Designing a minibinder against the transcriptional regulator SarZ

The target, the HTH-type transcriptional regulator SarZ from an Omnitrophica bacterium: MGLGPQQFGDRLVELLPQLMQEISRYENNYVTSGKITCQQFLVLEHLSHRKEWKMNELIASIQTSFSSATAMIDRLVNHGLASRHRGKEDRRTVFVSITKKGHEILDEVYLQKKEGIVQLFQRLSAEERKTYLDIIEKLVNKLSSVKGGVS

The starting design, a 72-residue minibinder: MSLTWQFIRYLMEENPDDKPLTGEEFKKAAEEFMRKLGKELGLSEKEVSFYVSLLQLWYYFILPADAFTIRQ

Here is the predicted structure of the unmutated complex.
Amino acid sequence: MGLGPQQFGDRLVELLPQLMQEISRYENNYVTSGKITCQQFLVLEHLSHRKEWKMNELIASIQTSFSSATAMIDRLVNHGLASRHRGKEDRRTVFVSITKKGHEILDEVYLQKKEGIVQLFQRLSAEERKTYLDIIEKLVNKLSSVKGGVS
Amino acid sequence: MSLTWQFIRYLMEENPDDKPLTGEEFKKAAEEFMRKLGKELGLSEKEVSFYVSLLQLWYYFILPADAFTIRQ
């Protein structure tokens, strides 16, 4: 019963790839709905944190090349998920914003992921689901009580 | 830089005309990325497999993009 932290870590490193392999077997669907890519989802989610972004600020925040960012934004605009416009007073400044359809796509992906979690955990007993949540809550409480010294 | 952002940057720059991926295609892309990065960092096959599973965990469970880093 005394599973030490090192033994637990070793076991988890072995088990996690096995779990992901089994999950992949059951969910051979598109990762982010088939309407957008993983890159598009991450950039779109990032865009949603502000009403609008200056393009140079967006590039700095995701640390990618200008050409890669431009190509990605073009794809999002072409799909109606983002919009861009030039500044009123400085037409050299380009602004980018997520659209309402962009928000709807994000919500759809989140719902799909939630449904996957529900399907995975309904294979367990109610007691096992409760234990899992109790452990997560315990860790959250322990970590939130530590003032910036966690190592 | 987080593992997830490194992988996403890799996808953006190495395959700019990409398509939506299935779970199997995502795993394959993550394996290719981690094999290349693991070779540069001297990671074992077991460590590569573990990091691939962390990328899969990110997408399946809606984790923050900065949840994982490669240590050492």

The site had two main parts. The binder's first helix lay against target C38, Q39, L42 and M72, with binder D18 reaching Q39 from the following loop. Its third helix and the loop beyond covered a largely hydrophobic surface running from target V13 through L16, M20 and I23 to I117 and L120, with E27 and K113 nearby.

All structures and effects on binding described here were computed, not measured. Each step made one or two substitutions in the working design, meaning the best so far, and was compared with it.

Y59F, in the binder's third helix, was predicted to leave the stability of the complex essentially unchanged. Like tyrosine, phenylalanine rested on target V31 and hydrogen-bonded through its backbone to K113, and it also touched C38. The hydroxyl seemed to matter little, and the tyrosine stayed.

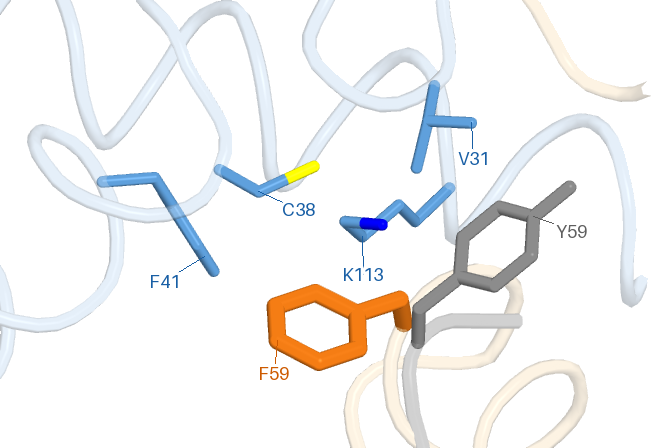
Y59F near target V31, C38 and K113, with the old side chain in gray, the new one in orange and target residues in blue. Here and below, any dashes link polar atoms that lie close in one sampled model; some don't hold up in repeat predictions, and the text doesn't count them.

D17E made no appreciable difference to predicted stability. Neither acid made a lasting contact with the target from this loop, so the extra methylene had no evident role. It was not kept.

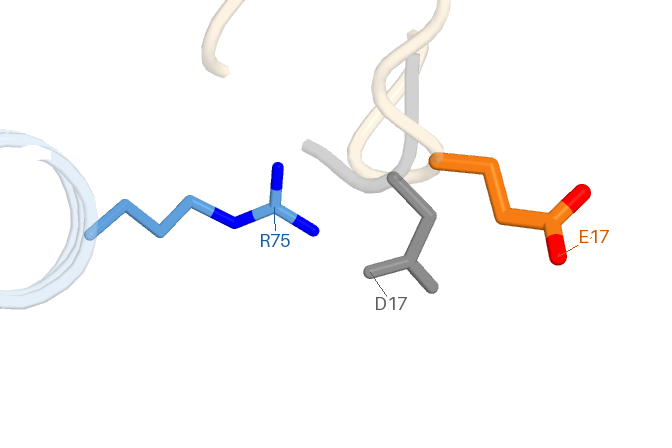
D17E with target R75.

M12K+D18F was predicted to destabilize the complex severely. Binder M12 had packed against target Q39, S68 and M72, while D18 had touched T37 and hydrogen-bonded to Q39. The variant could not be placed reliably, so its contacts are unknown. Putting a charge in a packed position and replacing a hydrogen-bonding acid with a ring could each have hurt, and the pair was discarded.

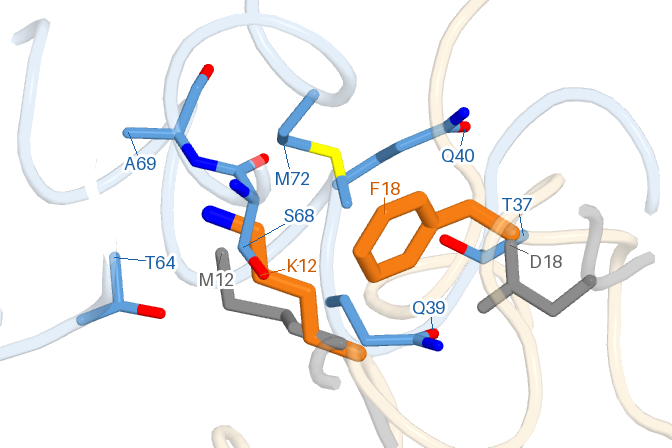
M12K+D18F laid onto the earlier design's pose, with target T37, Q39, S68 and M72.

With S49G+F61L, predicted stability stayed about level. Binder position 49 only grazed target P17 as either residue. F61 had spanned target I23, I117 and L120, whereas leucine kept only I117. Binder F50 and L54 gained contact with target L16, perhaps compensating, though Q56 lost its hydrogen bond to target S24. Neither substitution was adopted.

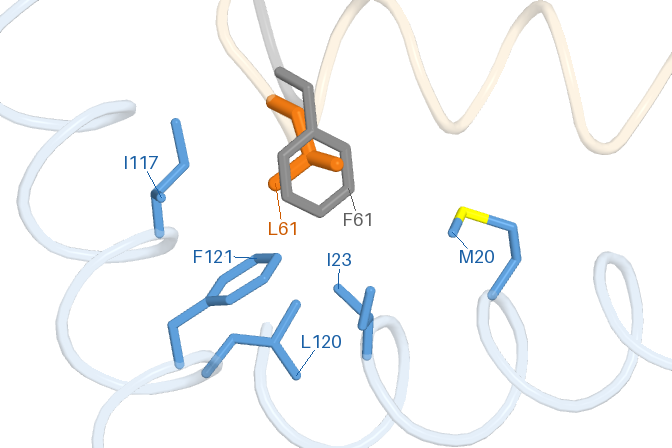
F61L among target I23, I117 and L120.

L11N+P16D was predicted to destabilize the complex and was dropped. Binder L11 had leaned on target Q39, while P16 had no consistent partner. No dependable pose emerged for the variant. Asparagine is a poorer helix former than leucine and losing proline can loosen a loop, but either explanation is conjecture.

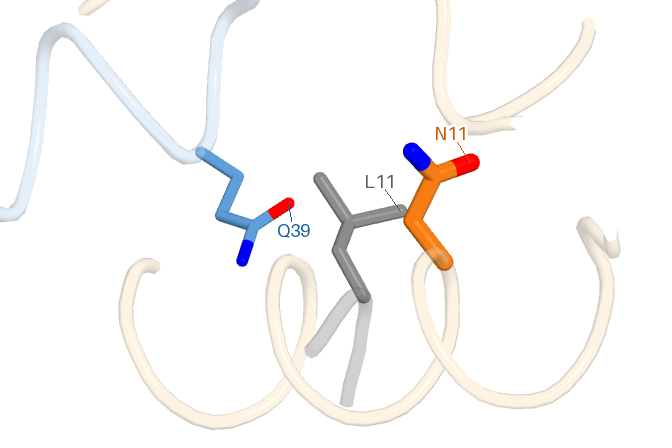
L11N beside target Q39.

Y59E was predicted to stabilize the complex and became the working design. Glutamate gave up the packing on target V31 but kept the backbone hydrogen bond to K113. Farther away, binder R9 gained a hydrogen bond to the backbone of target I62 and packed on Q63, and binder M12 reached target I62, while the hydrogen bonds from binder E13 and Q56 to target T64 and S24 were lost. An acid may suit the neighborhood of K113, but no salt bridge appeared, and the benefit could instead reflect a reseating of the first helix.

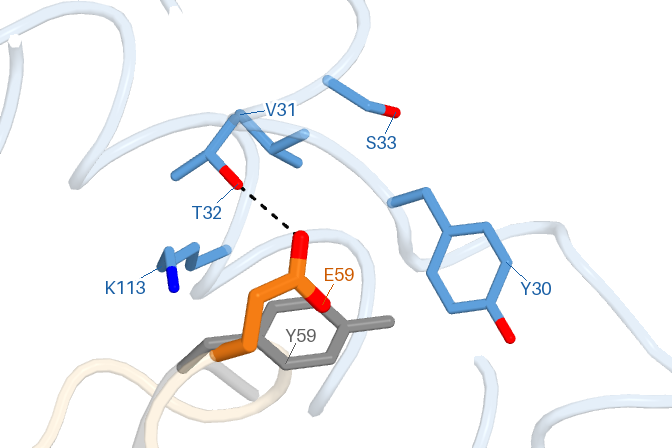
Y59E with target V31, T32 and K113.

The predicted effect of F50L was destabilizing. In the working design, this third-helix phenylalanine covered target V13 and L16, but leucine reached only V13. Binder R9 and M12 also lost their new contacts with target I62. The larger ring was probably needed to span the hydrophobic patch, and it was retained.

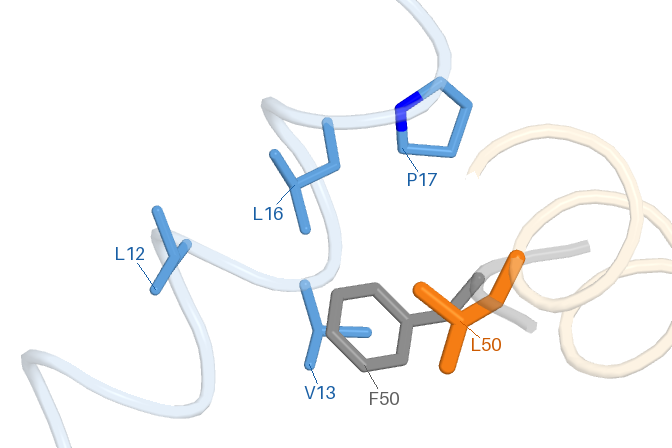
F50L against target V13 and L16.

Y60F was roughly neutral for predicted stability. Tyrosine had packed on target I23, and phenylalanine extended that contact to G116, I117 and L120. However, binder E59 now sat close to target E27, and repulsion between the acids may have offset the added packing. The working design stood.

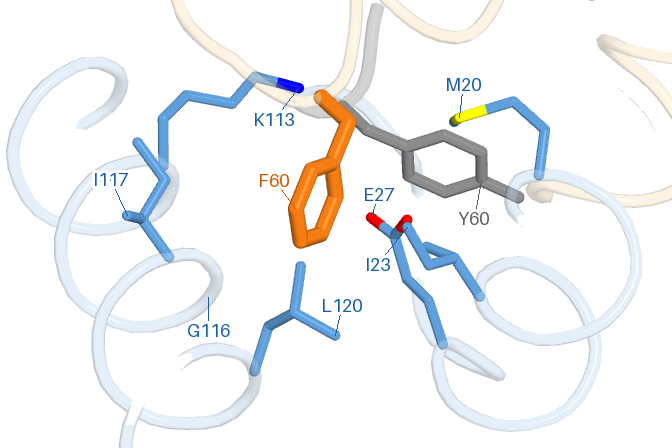
Y60F near target I23, G116, I117 and L120.

D17A+Q56A gave a complex predicted to be less stable, and it was rejected. Binder position 17 still had no lasting contact, and alanine at 56 still touched target M20. The visible loss was a backbone hydrogen bond from binder P16 to target R75. Removing the neighboring aspartate might have disturbed that loop, but the truncation at 56 could also have contributed.

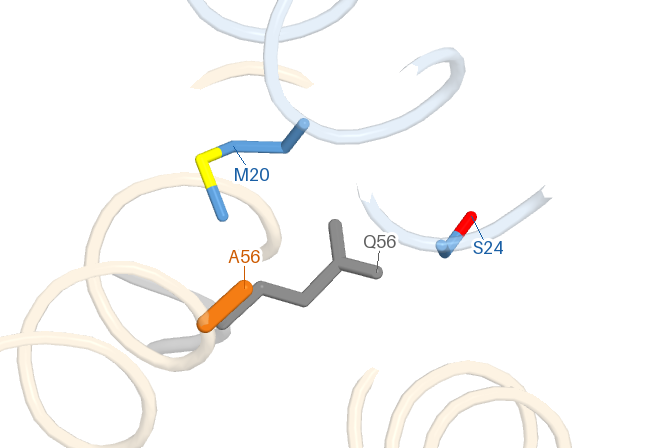
Q56A with target M20 and S24.

L11Q+L57F was also predicted to destabilize the complex. Locally, both looked reasonable: glutamine kept the packing on target Q39 and added a backbone hydrogen bond to it, and phenylalanine pressed on target L16 and M20, which leucine had only brushed. Yet binder D18 shifted toward Q39 and lost its packing on target Q40 and R75. That displacement may have outweighed the gains, and both leucines stayed.

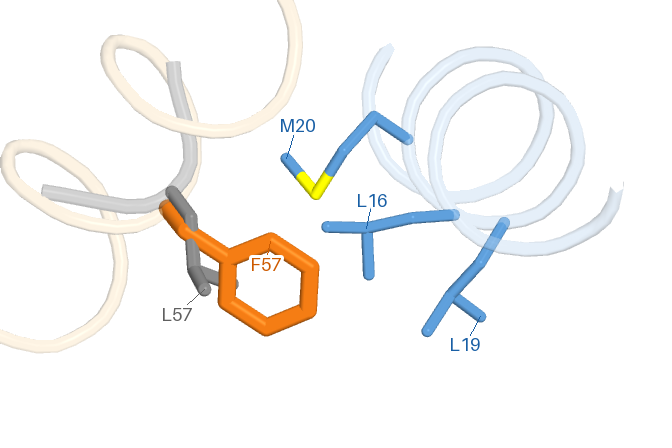
L57F beside target L16 and M20.

On its own, M12W lowered the predicted stability of the complex. Methionine had fitted among target Q39, I62, T64 and M72. Tryptophan kept Q39 and M72 and reached R75, but left I62 and T64. Binder W5 also lost target H46, and R9 lost target I62 and Q63. The rigid indole probably displaced the first helix where a flexible chain could adapt, so methionine remained.

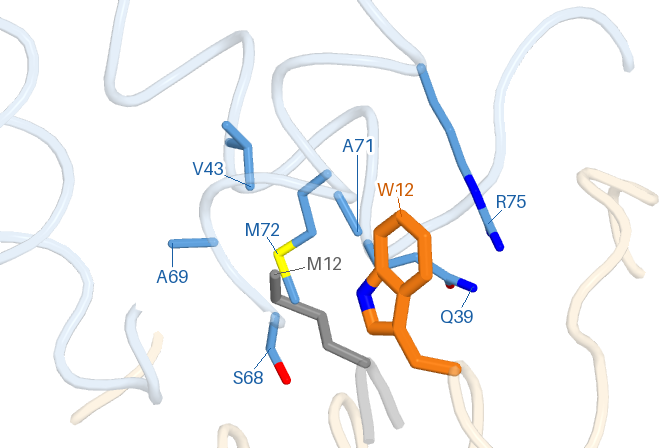
M12W with target Q39, M72 and R75.

R9Q+S53Y was predicted to be destabilizing and was set aside. Glutamine reproduced arginine's hydrogen bond to the backbone of target I62 and its packing on Q63 and T64. Tyrosine kept serine's contacts with target L16 and P17 and added M20. These contacts do not explain the decline.

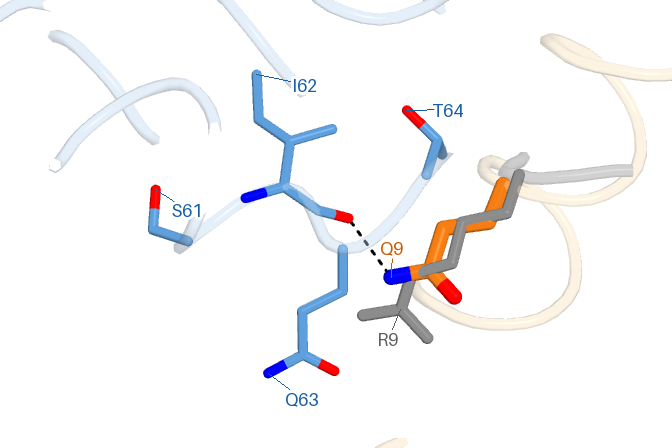
R9Q beside target I62, Q63 and T64.

For W5Y+E59D, the prediction was again a less stable complex. Tyrosine preserved tryptophan's packing on target L42 and H46, added I62 and hydrogen-bonded to H46. Aspartate kept the backbone bond to target K113, formed a salt bridge with it and touched V31. Meanwhile, binder R9 and E13 lost hydrogen bonds to the backbone of target I62 and S65, respectively. A weaker grip on that stretch may have cost more than the new bonds supplied, and the pair was not kept.

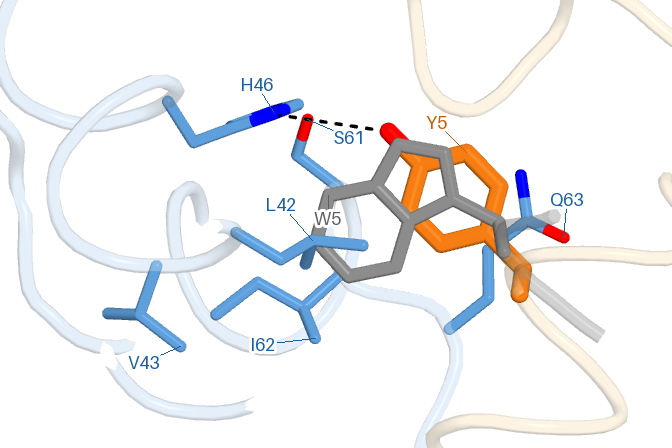
W5Y with target L42, H46 and I62.

Y60K+I62P was predicted to stabilize the complex markedly, and both were carried forward. Lysine traded tyrosine's packing on target I23 for a salt bridge with E27. In the loop after the third helix, binder I62 had touched target Y110 and K113; proline instead lay on K113 and I117, and neighboring binder F61 gained target G116. Lysine plausibly complemented the target's acid while proline stiffened the loop, though their contributions could not be separated.

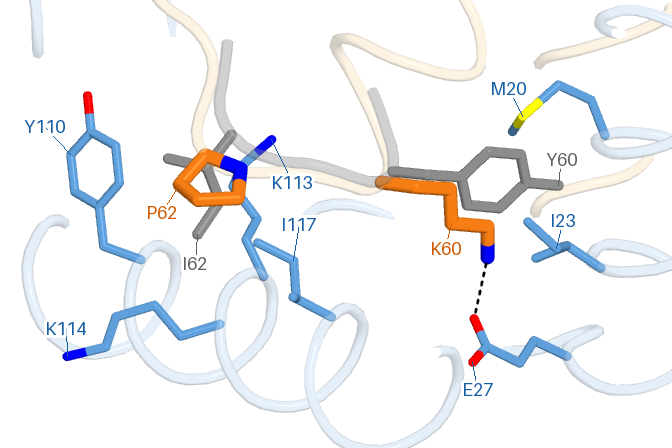
Y60K+I62P with target I23, E27, Y110, K113 and I117.

W5Y+A65L was predicted to destabilize the complex strongly and was discarded. Tyrosine hydrogen-bonded to target H46 and to the backbone of target S61 and I62, and leucine packed on L42 and E45, which alanine had scarcely reached. But binder R9 moved its hydrogen bond from target I62 to Q63, binder M12 lost target M72, and binder D18 lost its packing on Q40. Added bulk near L42, the changed ring or both may have shifted the first helix.

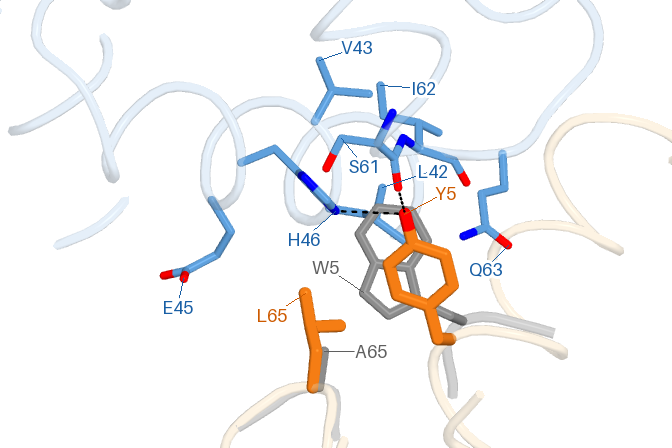
W5Y+A65L around target L42, E45, H46 and I62.

Q56M had little effect on predicted stability. Methionine kept the packing on target M20 but could not reproduce the hydrogen bond to S24, which glutamine had regained in the working design. That bond appeared dispensable, but with nothing gained overall, glutamine stayed.

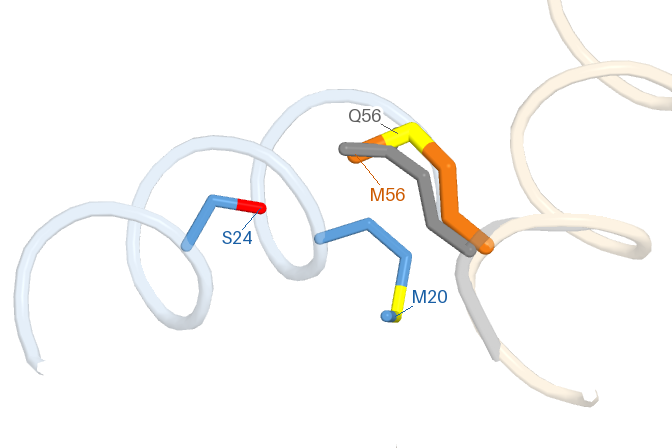
Q56M next to target M20 and S24.

L41K+L43F was predicted to stabilize the complex and joined the working design. Binder position 41 lay in the second helix and 43 in the adjoining loop, and neither touched the target consistently before or after. The contacts offer no explanation, although an effect on the binder's own fold is possible.

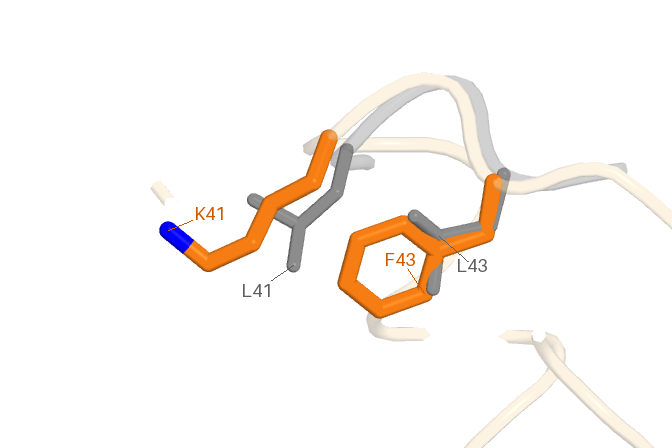
L41K+L43F, with no target residue close enough to be drawn.

W5F+M12F reduced the predicted stability of the complex. At binder position 5, phenylalanine kept target L42 and H46 but lost I62. At 12, it kept target T64 and M72 and gained S68, but lost Q39 and I62. Binder R9 and E13 also lost their hydrogen bonds to target I62 and S65. As with M12W, a ring at 12 may have unseated the helix, although W5F could share the blame. Neither was kept.

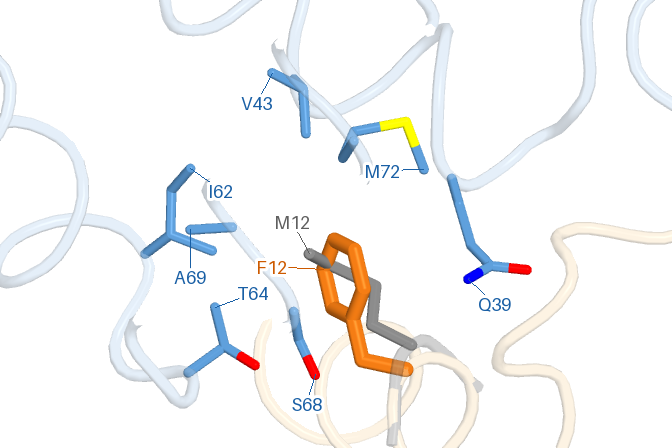
M12F among target Q39, I62, T64, S68 and M72.

The best design overall carried L41K+L43F+Y59E+Y60K+I62P. It had a confidently modelled interface and was predicted to form a far more stable complex than the starting design.

Its sequence: MSLTWQFIRYLMEENPDDKPLTGEEFKKAAEEFMRKLGKEKGFSEKEVSFYVSLLQLWEKFPLPADAFTIRQ

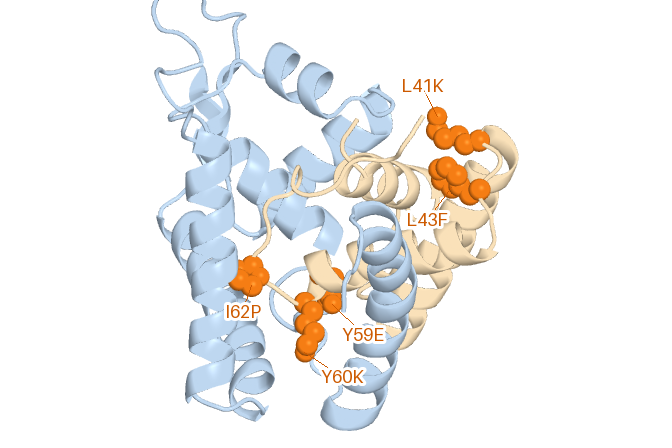
The whole final complex, with the target in pale blue, the binder in pale orange and side chains that differ from the start as orange spheres.

Along the binder's first helix, the predictions favored keeping W5 against target L42, H46 and I62, hydrophobic I8 and L11 by target Q39, and a flexible methionine at 12, between target Q39, I62 and M72. Polar residues secured this region, with binder R9 bonding to the backbone of target I62, E13 to target S65 and S68, and D18 to target T37, Q39, Q40 and R75.

Along the third helix and following loop, they favored a large hydrophobic residue at 50 over target V13 and L16, and a hydrophobic one at 61 against target I117. Glutamate was preferred at 59, near target K113, as was the pairing of lysine at 60 with proline at 62. In the final model, that proline lay on target K113, K114 and I117, while the lysine packed on I23 without its earlier salt bridge, so the charge pairing with E27 was uncertain. The K41 and F43 pair was favored without a visible interface role.

The predictions argued against an aromatic ring at binder position 12 and against shrinking F50. Replacing W5 or L11, or putting lysine at 12, also fared poorly, though only in paired substitutions. Above all, added local contacts repeatedly failed to improve predicted stability when the binder lost its hold on the target's I62 to S65 stretch or on Q40 and R75.